User: The target is a bacterial DUF4357 domain-containing protein.

Target sequence: MRNGQGIYANYKGRTYQAAVYSTGIIRLRGKKYLTPTAAAMSIVDSRTRNGWTFWMYKDGKGNLVPLKKLRK

Starting antibody Fv, with heavy (H:) and light (L:) chains each numbered sequentially: VH: EVQLQQPGPVLVKPGASVRMSCKASGYTFTRYNMNWVKQSHGKSLEWIGIIQPRFGYTKYNQKFKGKATLTVDTSSSTAYMELNSLTSEDSAVYYCTREDYSEDSWGSLGYWGQGTSVTVSS VL: DVVLTQTPLSLPVNIGDQASISCKSTKSLLRYDGYIFLDWYLQKPGQSPQLLIYLVSKRASGVPDRFSGSGSGTDFTLKISRVEAEDLGVYYCFQDDDPQTFGSGTKLEIK

The two are predicted to dock like this:
């Protein structure tokens, strides 16, 4: 991911946008989160949410794909 | 009013470990990340790492991985840093510093403890 | 790592002088989302660092308007239009990328 690249999520009819940095830090609504899961938990009203499936990025063709596709 | 209280100077032996505290007050401890910064004698500042107290997530400057360990106790609103295997290179002042997310700040280091001076000598 | 090099290392001034401090980065600090997370901190003698400027040019709360920040990409400047005694100390620039790093420091002192 490029430093400050946009990531996106749809939840309860709203689209949320955040930025991901080379440190792995997520900036969402002016705050820093150290993991995608921590950022997801700021939006969802549940005990857990897997941020690696919650957040999407645009691939080279412009398709939205889950962040987990960047992991092996 | 936001306050970060750090202990006074400590003297420790080479090879030992030290754990220093940063007692936070005046804000909701779990809402803000806590950073740690080393100031070596004579000037330089080095970022050590950051901890997110709500979940205990950490990230470290690669230089300090294996040297420093960041933890929190949310029930006492206290952040901790432990330094292991101390050498003279670890003699420094260590600051805890909280990020500021106010309207005029975007995660900059807006609040600082007074620092803990660590001296490593035999 | 991103290295921030400040010049000068020592800046002797008289009260009332203008002061200008440079911070140069080995890498562009411009992010894909358009932000530049470049801060300035002042450490007065015997005190902890304090935030002066964030996002290149925005003054922190309570910072007088004689302090101004500017720059882009790799070159950044802190200016003090009229130095006062309370401005003496060491100035550090700081960047918020991997890993976060501080500049080498500039000591503002009386001639």
């Amino acid at each position: 991911m490029r430093n400050g690249q946009g990531i996106y999520a749809n939840y309860k009819g709203r689209t949320y946008q955040a930025a991901v940095y080379s440190t792995g830090i997520i900036r969402l609504r002016g705050k820093k989160y150290l993991t995608p899961t921590a950022a997801a938990m700021s939006i969802v009203d549940s005990r857990t949410r897997n941020g690696w499936t919650f957040w999407m990025y645009k691939d080279g063709k412009g398709n939205l794909v889950p962040l987990k596709k960047l992991r092996k | 009013e936001v306050q970060l209280q750090q202990p006074g100077p400590v003297l420790v032996k080479p090879g030992a470990s030290v754990r220093m505290s940063c007692k936070a007050s005046g804000y909701t401890f779990t809402r803000y990340n806590m950073n740690w910064v080393k100031q070596s004698h004579g000037k330089s500042l080095e970022w050590i790492g950051i901890i997110q107290p709500r979940f205990g997530y950490t990230k470290y400057n690669q230089k300090f991985k294996g040297k420093a360990t960041l933890t929190v106790d949310t029930s006492s609103s206290t952040a901790y840093m432990e330094l292991n295997s101390l050498t003279s290179e670890d003699s420094a002042v260590y600051y805890c510093t909280r990020e500021d997310y106010s309207e005029d700040s975007w995660g900059s280091l807006g609040y600082w403890g007074q620092g803990t001076s660590v001296t490593v000598s035999s | 790592d991103v290295v921030l090099t400040q010049t000068p290392l020592s800046l002797p001034v008289n009260i009332g002088d203008q002061a200008s401090i440079s911070c140069k980065s080995t890498k562009s600090l411009l992010r894909y989302d358009g932000y530049i997370f470049l801060d300035w901190y002042l450490q007065k003698p015997g005190q902890s660092p304090q935030l002066l400027i964030y996002l290149v040019s925005k003054r922190a709360s309570g910072v007088p308007d004689r302090f101004s920040g500017s720059g882009s990409g790799t070159d950044f400047t802190l200016k003090i239009s009229r130095v006062e005694a309370e401005d003496l100390g060491v100035y550090y620039c700081f960047q918020d990328d991997d890993p976060q790093t501080f500049g080498s420091g500039t000591k503002l002192e009386i001639k």

Expert: All structures and binding effects discussed here are computed, and none are measured.

User: L:Y32 in CDR-L1 lies against target G4 and Q5 and shares a backbone hydrogen bond with N3. In the model, does L:Y32D tighten or loosen the complex?

Expert: It loosens it greatly, and the mutant cannot be placed reliably. A small, charged aspartate probably cannot cover this stretch of target as the ring does.

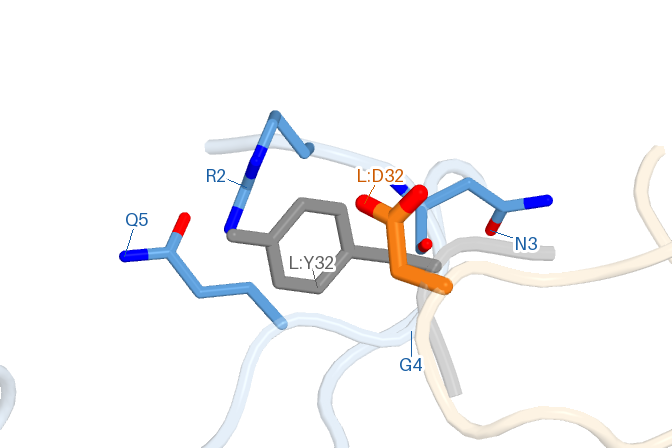
L:Y32D beside target R2, N3, G4 and Q5, with the old side chain gray, the new one orange and target residues blue. Throughout, dashed lines are the polar contacts of just the one model drawn; a bond that most other predictions lack is treated as absent in the text.

User: Is predicted binding preserved if that tyrosine becomes arginine, in L:Y32R?

Expert: No, it falls sharply, again with no dependable pose. Both charges fare badly, which suggests that the ring's packing is what matters.

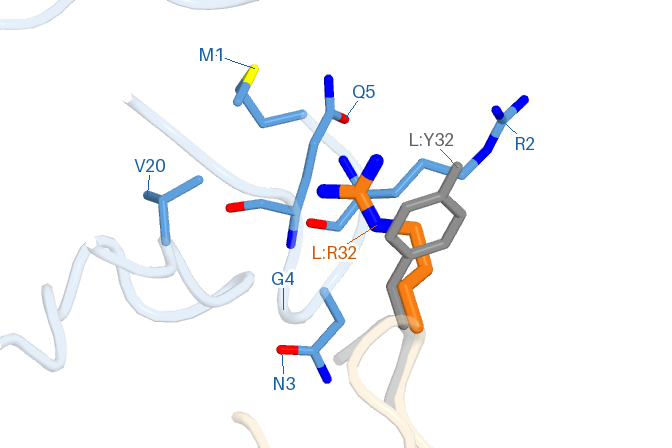
L:Y32R overlaid on the parent pose, near target M1 to Q5 and V20.

User: H:D104 has no steady target contact, while L:R31 rests on target N3 and Y21. Is H:D104E/L:R31G predicted to bind more strongly or weakly than the parent sequence?

Expert: More weakly. Its position on the target is uncertain, and neither replacement can be blamed individually.

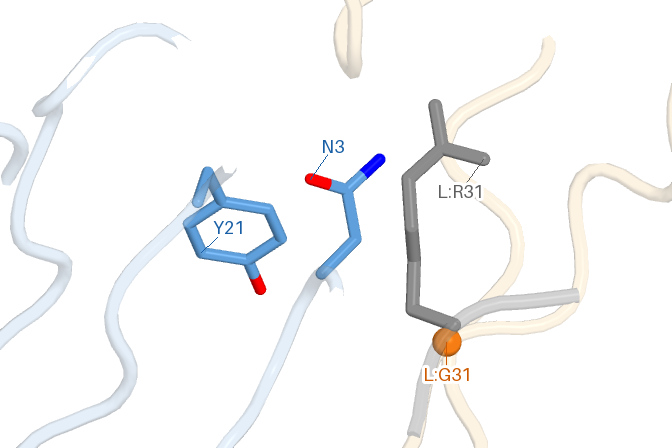
L:R31G with target N3 and Y21.

User: H:F55 in CDR-H2 leans on the target's helical A38 and M41. Would H:F55L likely compromise the hold?

Expert: Unlikely; the predicted hold stays about the same, so the parent sequence stands. Leucine touches the same residues, suggesting that a nonpolar side chain suffices. Elsewhere, H:R54 gains a salt bridge to target D45, while hydrogen bonds from H:Q52 to target L34 and from L:D97 to target N3 disappear.

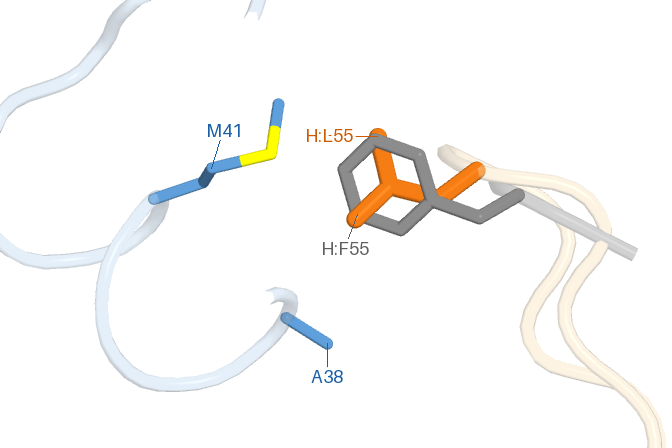
H:F55L with target A38 and M41.

User: L:D97 in CDR-L3 hydrogen-bonds to target N3. Can L:D97N be regarded as beneficial in the model?

Expert: Yes, and this mutant becomes the parent sequence. The asparagine only grazes target N3 and Y21, but neighboring L:D98 gains a hydrogen bond to target T23 and packing against I25. Removing a charge from a run of aspartates may let the loop settle better.

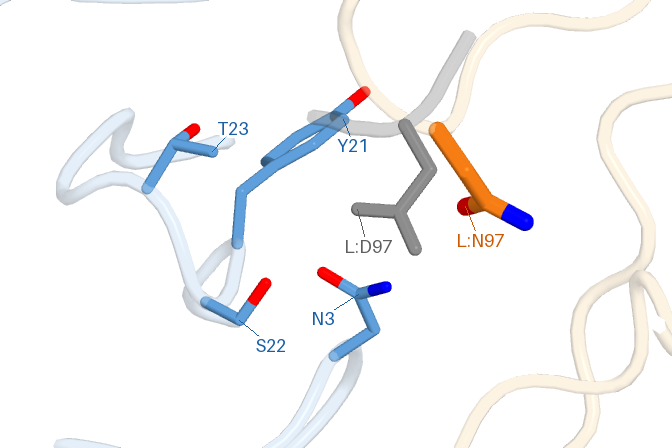
L:D97N with target N3, Y21, S22 and T23.

User: L:D96 forms salt bridges with target R27 and K32. Is L:D96Y expected to bind worse?

Expert: Yes, far worse, with no clear binding arrangement. Tyrosine adds bulk and removes the negative charge that these basic residues probably need.

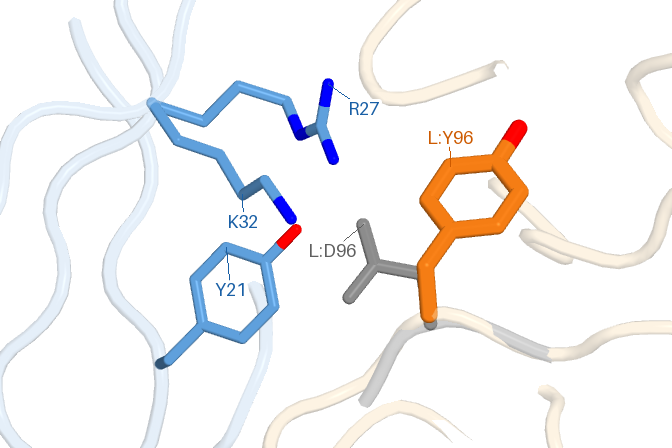
L:D96Y overlaid on the parent pose, near target Y21, R27 and K32.

User: H:F55 contacts target A38 and M41, and H:Y101 in CDR-H3 covers target G30 and K31. Does H:F55K/H:Y101T tighten or loosen the modelled complex?

Expert: It loosens it, leaving the pose unresolved. Lysine brings charge to a nonpolar patch and threonine offers less surface than tyrosine, so either or both could be responsible.

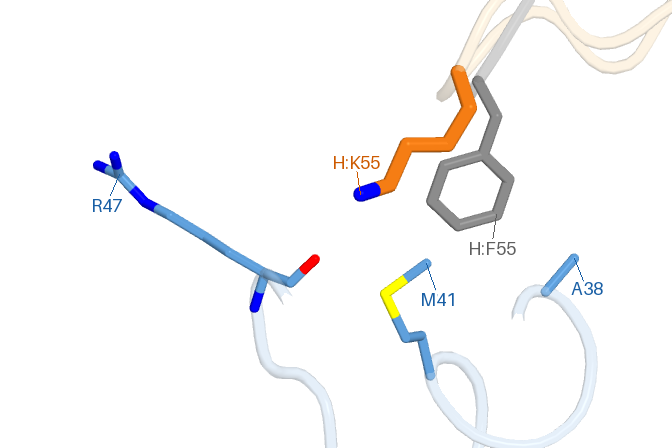
H:F55K overlaid on the parent pose, near target A38, M41 and R47.

User: In the current parent sequence, L:Y32 touches target R2, G4 and Q5, with its backbone bonded to N3. Is predicted binding preserved in L:Y32G?

Expert: No, it is greatly reduced, and no trustworthy pose emerges. Glycine adds no charge, so the lost ring is the likeliest cause common to the aspartate, arginine and glycine mutants.

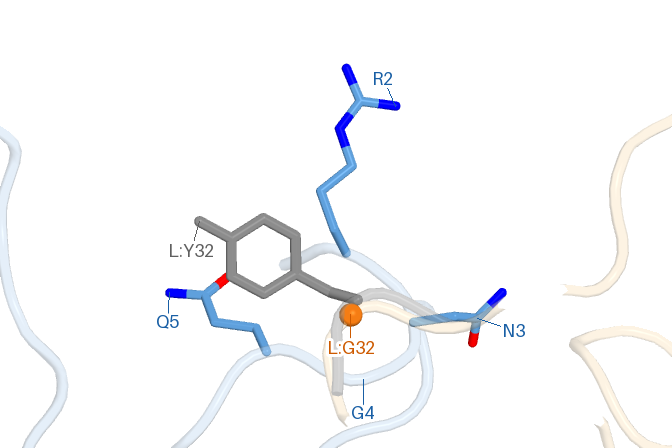
L:Y32G with target R2, N3, G4 and Q5.

User: L:F37 in CDR-L1 sits against target R27. Is L:F37W a stronger or weaker binder in the predictions?

Expert: Much weaker, and the model cannot settle on a placement. Tryptophan is still aromatic, so its larger ring may simply not fit.

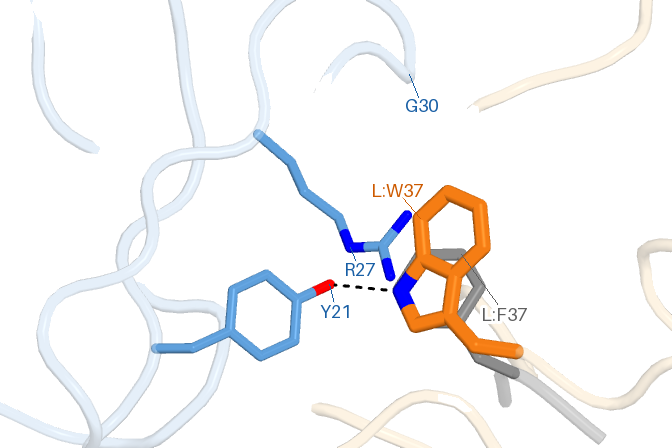
L:F37W with target Y21, R27 and G30.

User: H:W106 in CDR-H3 touches target G30 and hydrogen-bonds to R27 through its backbone, while L:P99 has no lasting contact. Would H:W106Q/L:P99H likely compromise the hold?

Expert: Unlikely; the predicted hold tightens, making this the parent sequence. Glutamine keeps both contacts, so they apparently do not require tryptophan, and histidine brushes target T23. However, H:F55 loses target A38, H:E99 loses its salt bridge to target K32, and L:D98 loses its bond to target T23. L:R31 also ends up near the like-charged target R27. These contacts do not explain the gain, and neither replacement can take sole credit.

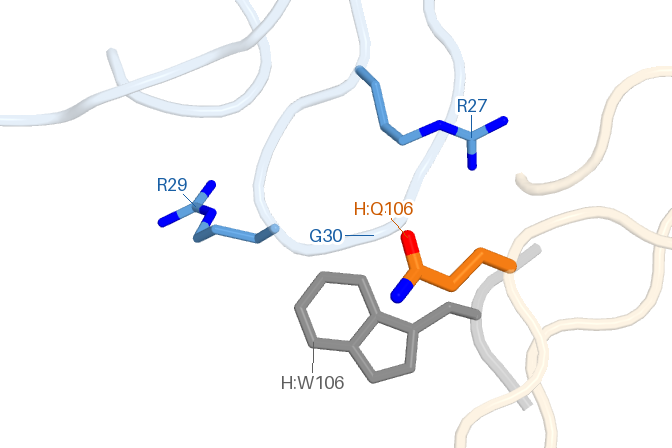
H:W106Q with target R27, R29 and G30.

User: H:N33 in CDR-H1 hydrogen-bonds to the backbone of target K32, and L:Q100 lightly touches target I25 and K32. Is H:N33T/L:Q100F beneficial for modelled engagement?

Expert: No, it is highly detrimental, and the docking becomes uncertain. Threonine may miss the hydrogen bond, or phenylalanine may crowd the site.

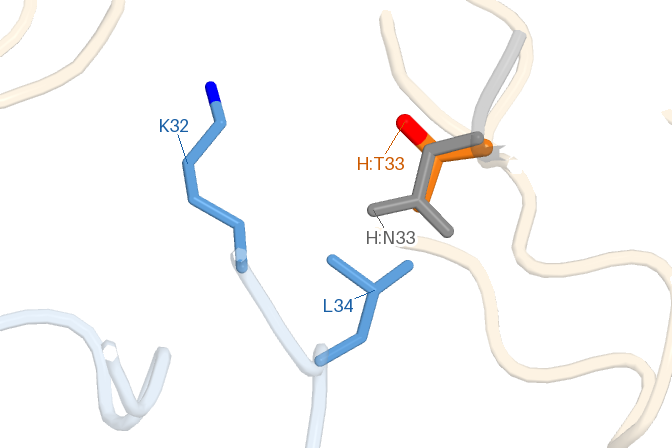
H:N33T overlaid on the parent pose, near target K32 and L34.

User: Is H:N33Q alone, at that same contact with the target K32 backbone, expected to bind worse?

Expert: Yes, far worse, without a reliable pose. Glutamine keeps the amide but is longer, suggesting that the bond depends on asparagine's exact reach.

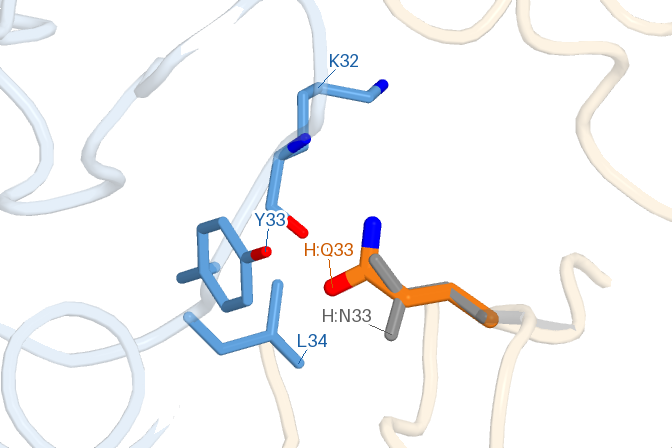
H:N33Q overlaid on the parent pose, near target K32, Y33 and L34.

User: L:R31 now contacts target N3, G4 and Y21, hydrogen-bonds to the V20 backbone and lies near R27. Does L:R31G alone tighten or loosen the modelled complex?

Expert: It tightens it and is carried forward. Glycine scarcely reaches target N3, but L:D33 gains a hydrogen bond to target Y21, and L:F37 packs against that ring. H:K59 shifts from target I25 to G24, while H:Q52 loses its bond to target L34 and L:N97 its packing on target N3.

Removing arginine may relieve repulsion and free room around target Y21. The earlier mutant containing L:R31G also carried H:D104E and had a different parent sequence, either of which could explain its poorer result.

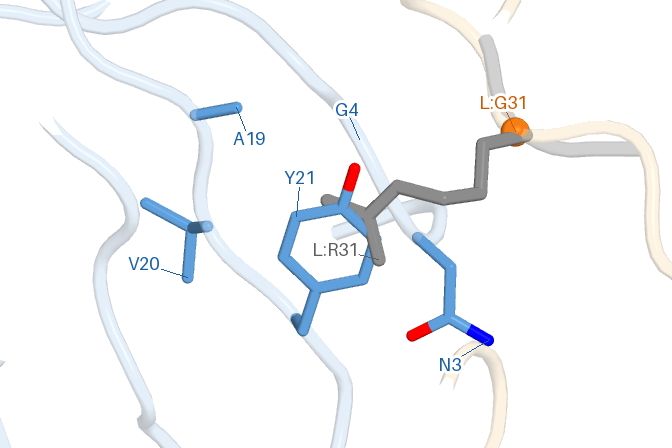
L:R31G with target N3, G4, A19, V20 and Y21.

User: H:Y101 covers target G30 and K31 and hydrogen-bonds to the K32 backbone, while H:G107 just skims target K32. Is predicted binding preserved in H:Y101D/H:G107Y?

Expert: No, it drops steeply, and the pose is undetermined. Losing one ring may cost packing, and adding another in place of glycine may cause a clash. Their effects cannot be separated.

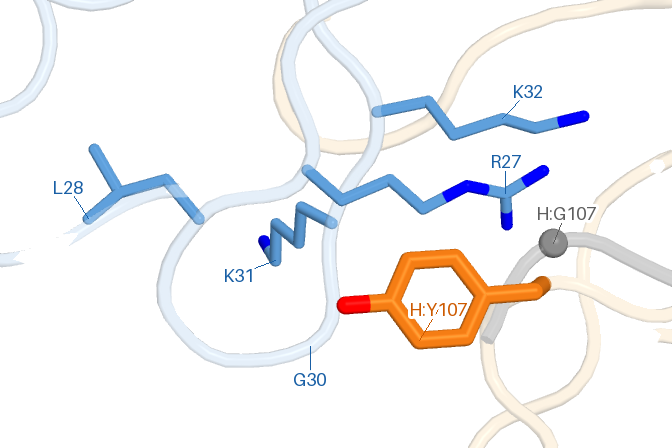
H:G107Y with target R27, L28, G30, K31 and K32.

User: L:D33 shares a backbone hydrogen bond with target G4, packs against G4 and A19, and hydrogen-bonds to Y21. Is L:D33E predicted to be stronger or weaker than the parent sequence?

Expert: Weaker, so it is not kept. Glutamate makes only faint contact with target Q17, and L:Y32 loses its backbone bond to target N3. The charge is unchanged, so the extra length probably displaces the loop.

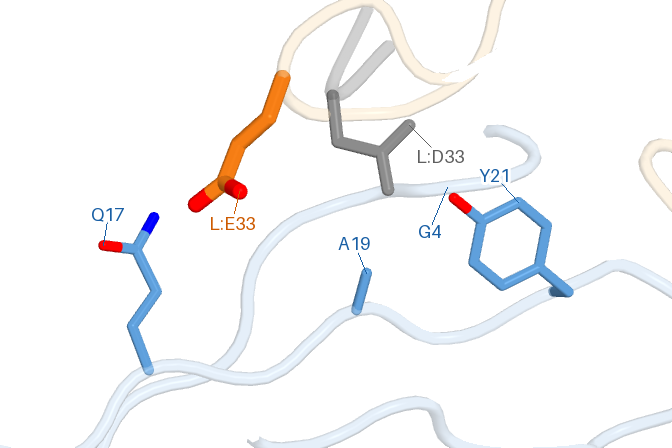
L:D33E with target G4, Q17, A19 and Y21.

User: Which design comes out best, and what does this target want from a binder?

Expert: The best carries H:W106Q/L:R31G/L:D97N/L:P99H. It is predicted to bind far better than the start, with moderate confidence in its interface.

Final sequence: VH: EVQLQQPGPVLVKPGASVRMSCKASGYTFTRYNMNWVKQSHGKSLEWIGIIQPRFGYTKYNQKFKGKATLTVDTSSSTAYMELNSLTSEDSAVYYCTREDYSEDSQGSLGYWGQGTSVTVSS VL: DVVLTQTPLSLPVNIGDQASISCKSTKSLLGYDGYIFLDWYLQKPGQSPQLLIYLVSKRASGVPDRFSGSGSGTDFTLKISRVEAEDLGVYYCFQDNDHQTFGSGTKLEIK

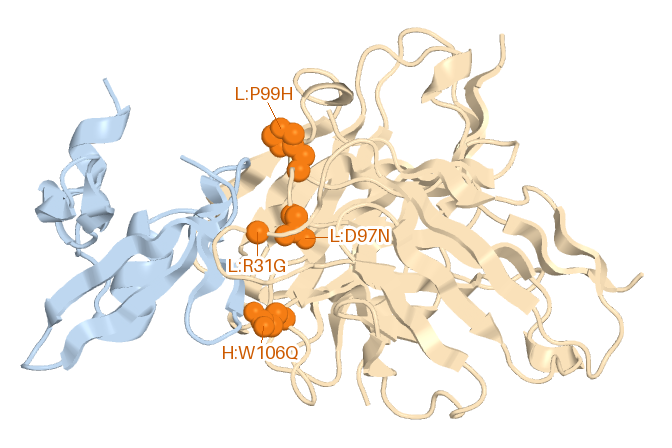
The final complex, with the target pale blue, the binder pale orange and side chains that differ from the start as orange spheres.

The predictions favor a closely fitted CDR-L1: tyrosine at L:32 against target R2 to G4, a short aspartate at L:33 bonding to target G4 and Y21, and phenylalanine at L:37 against target Y21 and R27. Glycine is preferred to arginine at L:31 in this background. In CDR-L3, they favor aspartate at L:96 for target R27 and K32, and neutral asparagine at L:97. L:D98 and L:H99 hydrogen-bond to target S22 in the final model.

On the heavy chain, they favor asparagine at H:33 for the target K32 backbone, and phenylalanine or leucine at H:55 for M41. H:I50, H:Q52, H:Y57 and H:K59 surround target L34, though none is varied here. Keeping H:Y101 over target G30 and K31 looks prudent, and H:Q106 with L:H99 is favored, but the evidence for both comes only from paired replacements.

The predictions argue against removing the L:Y32 ring or the L:D96 charge, and against enlarging H:N33, L:D33 or L:F37, even with similar chemistry.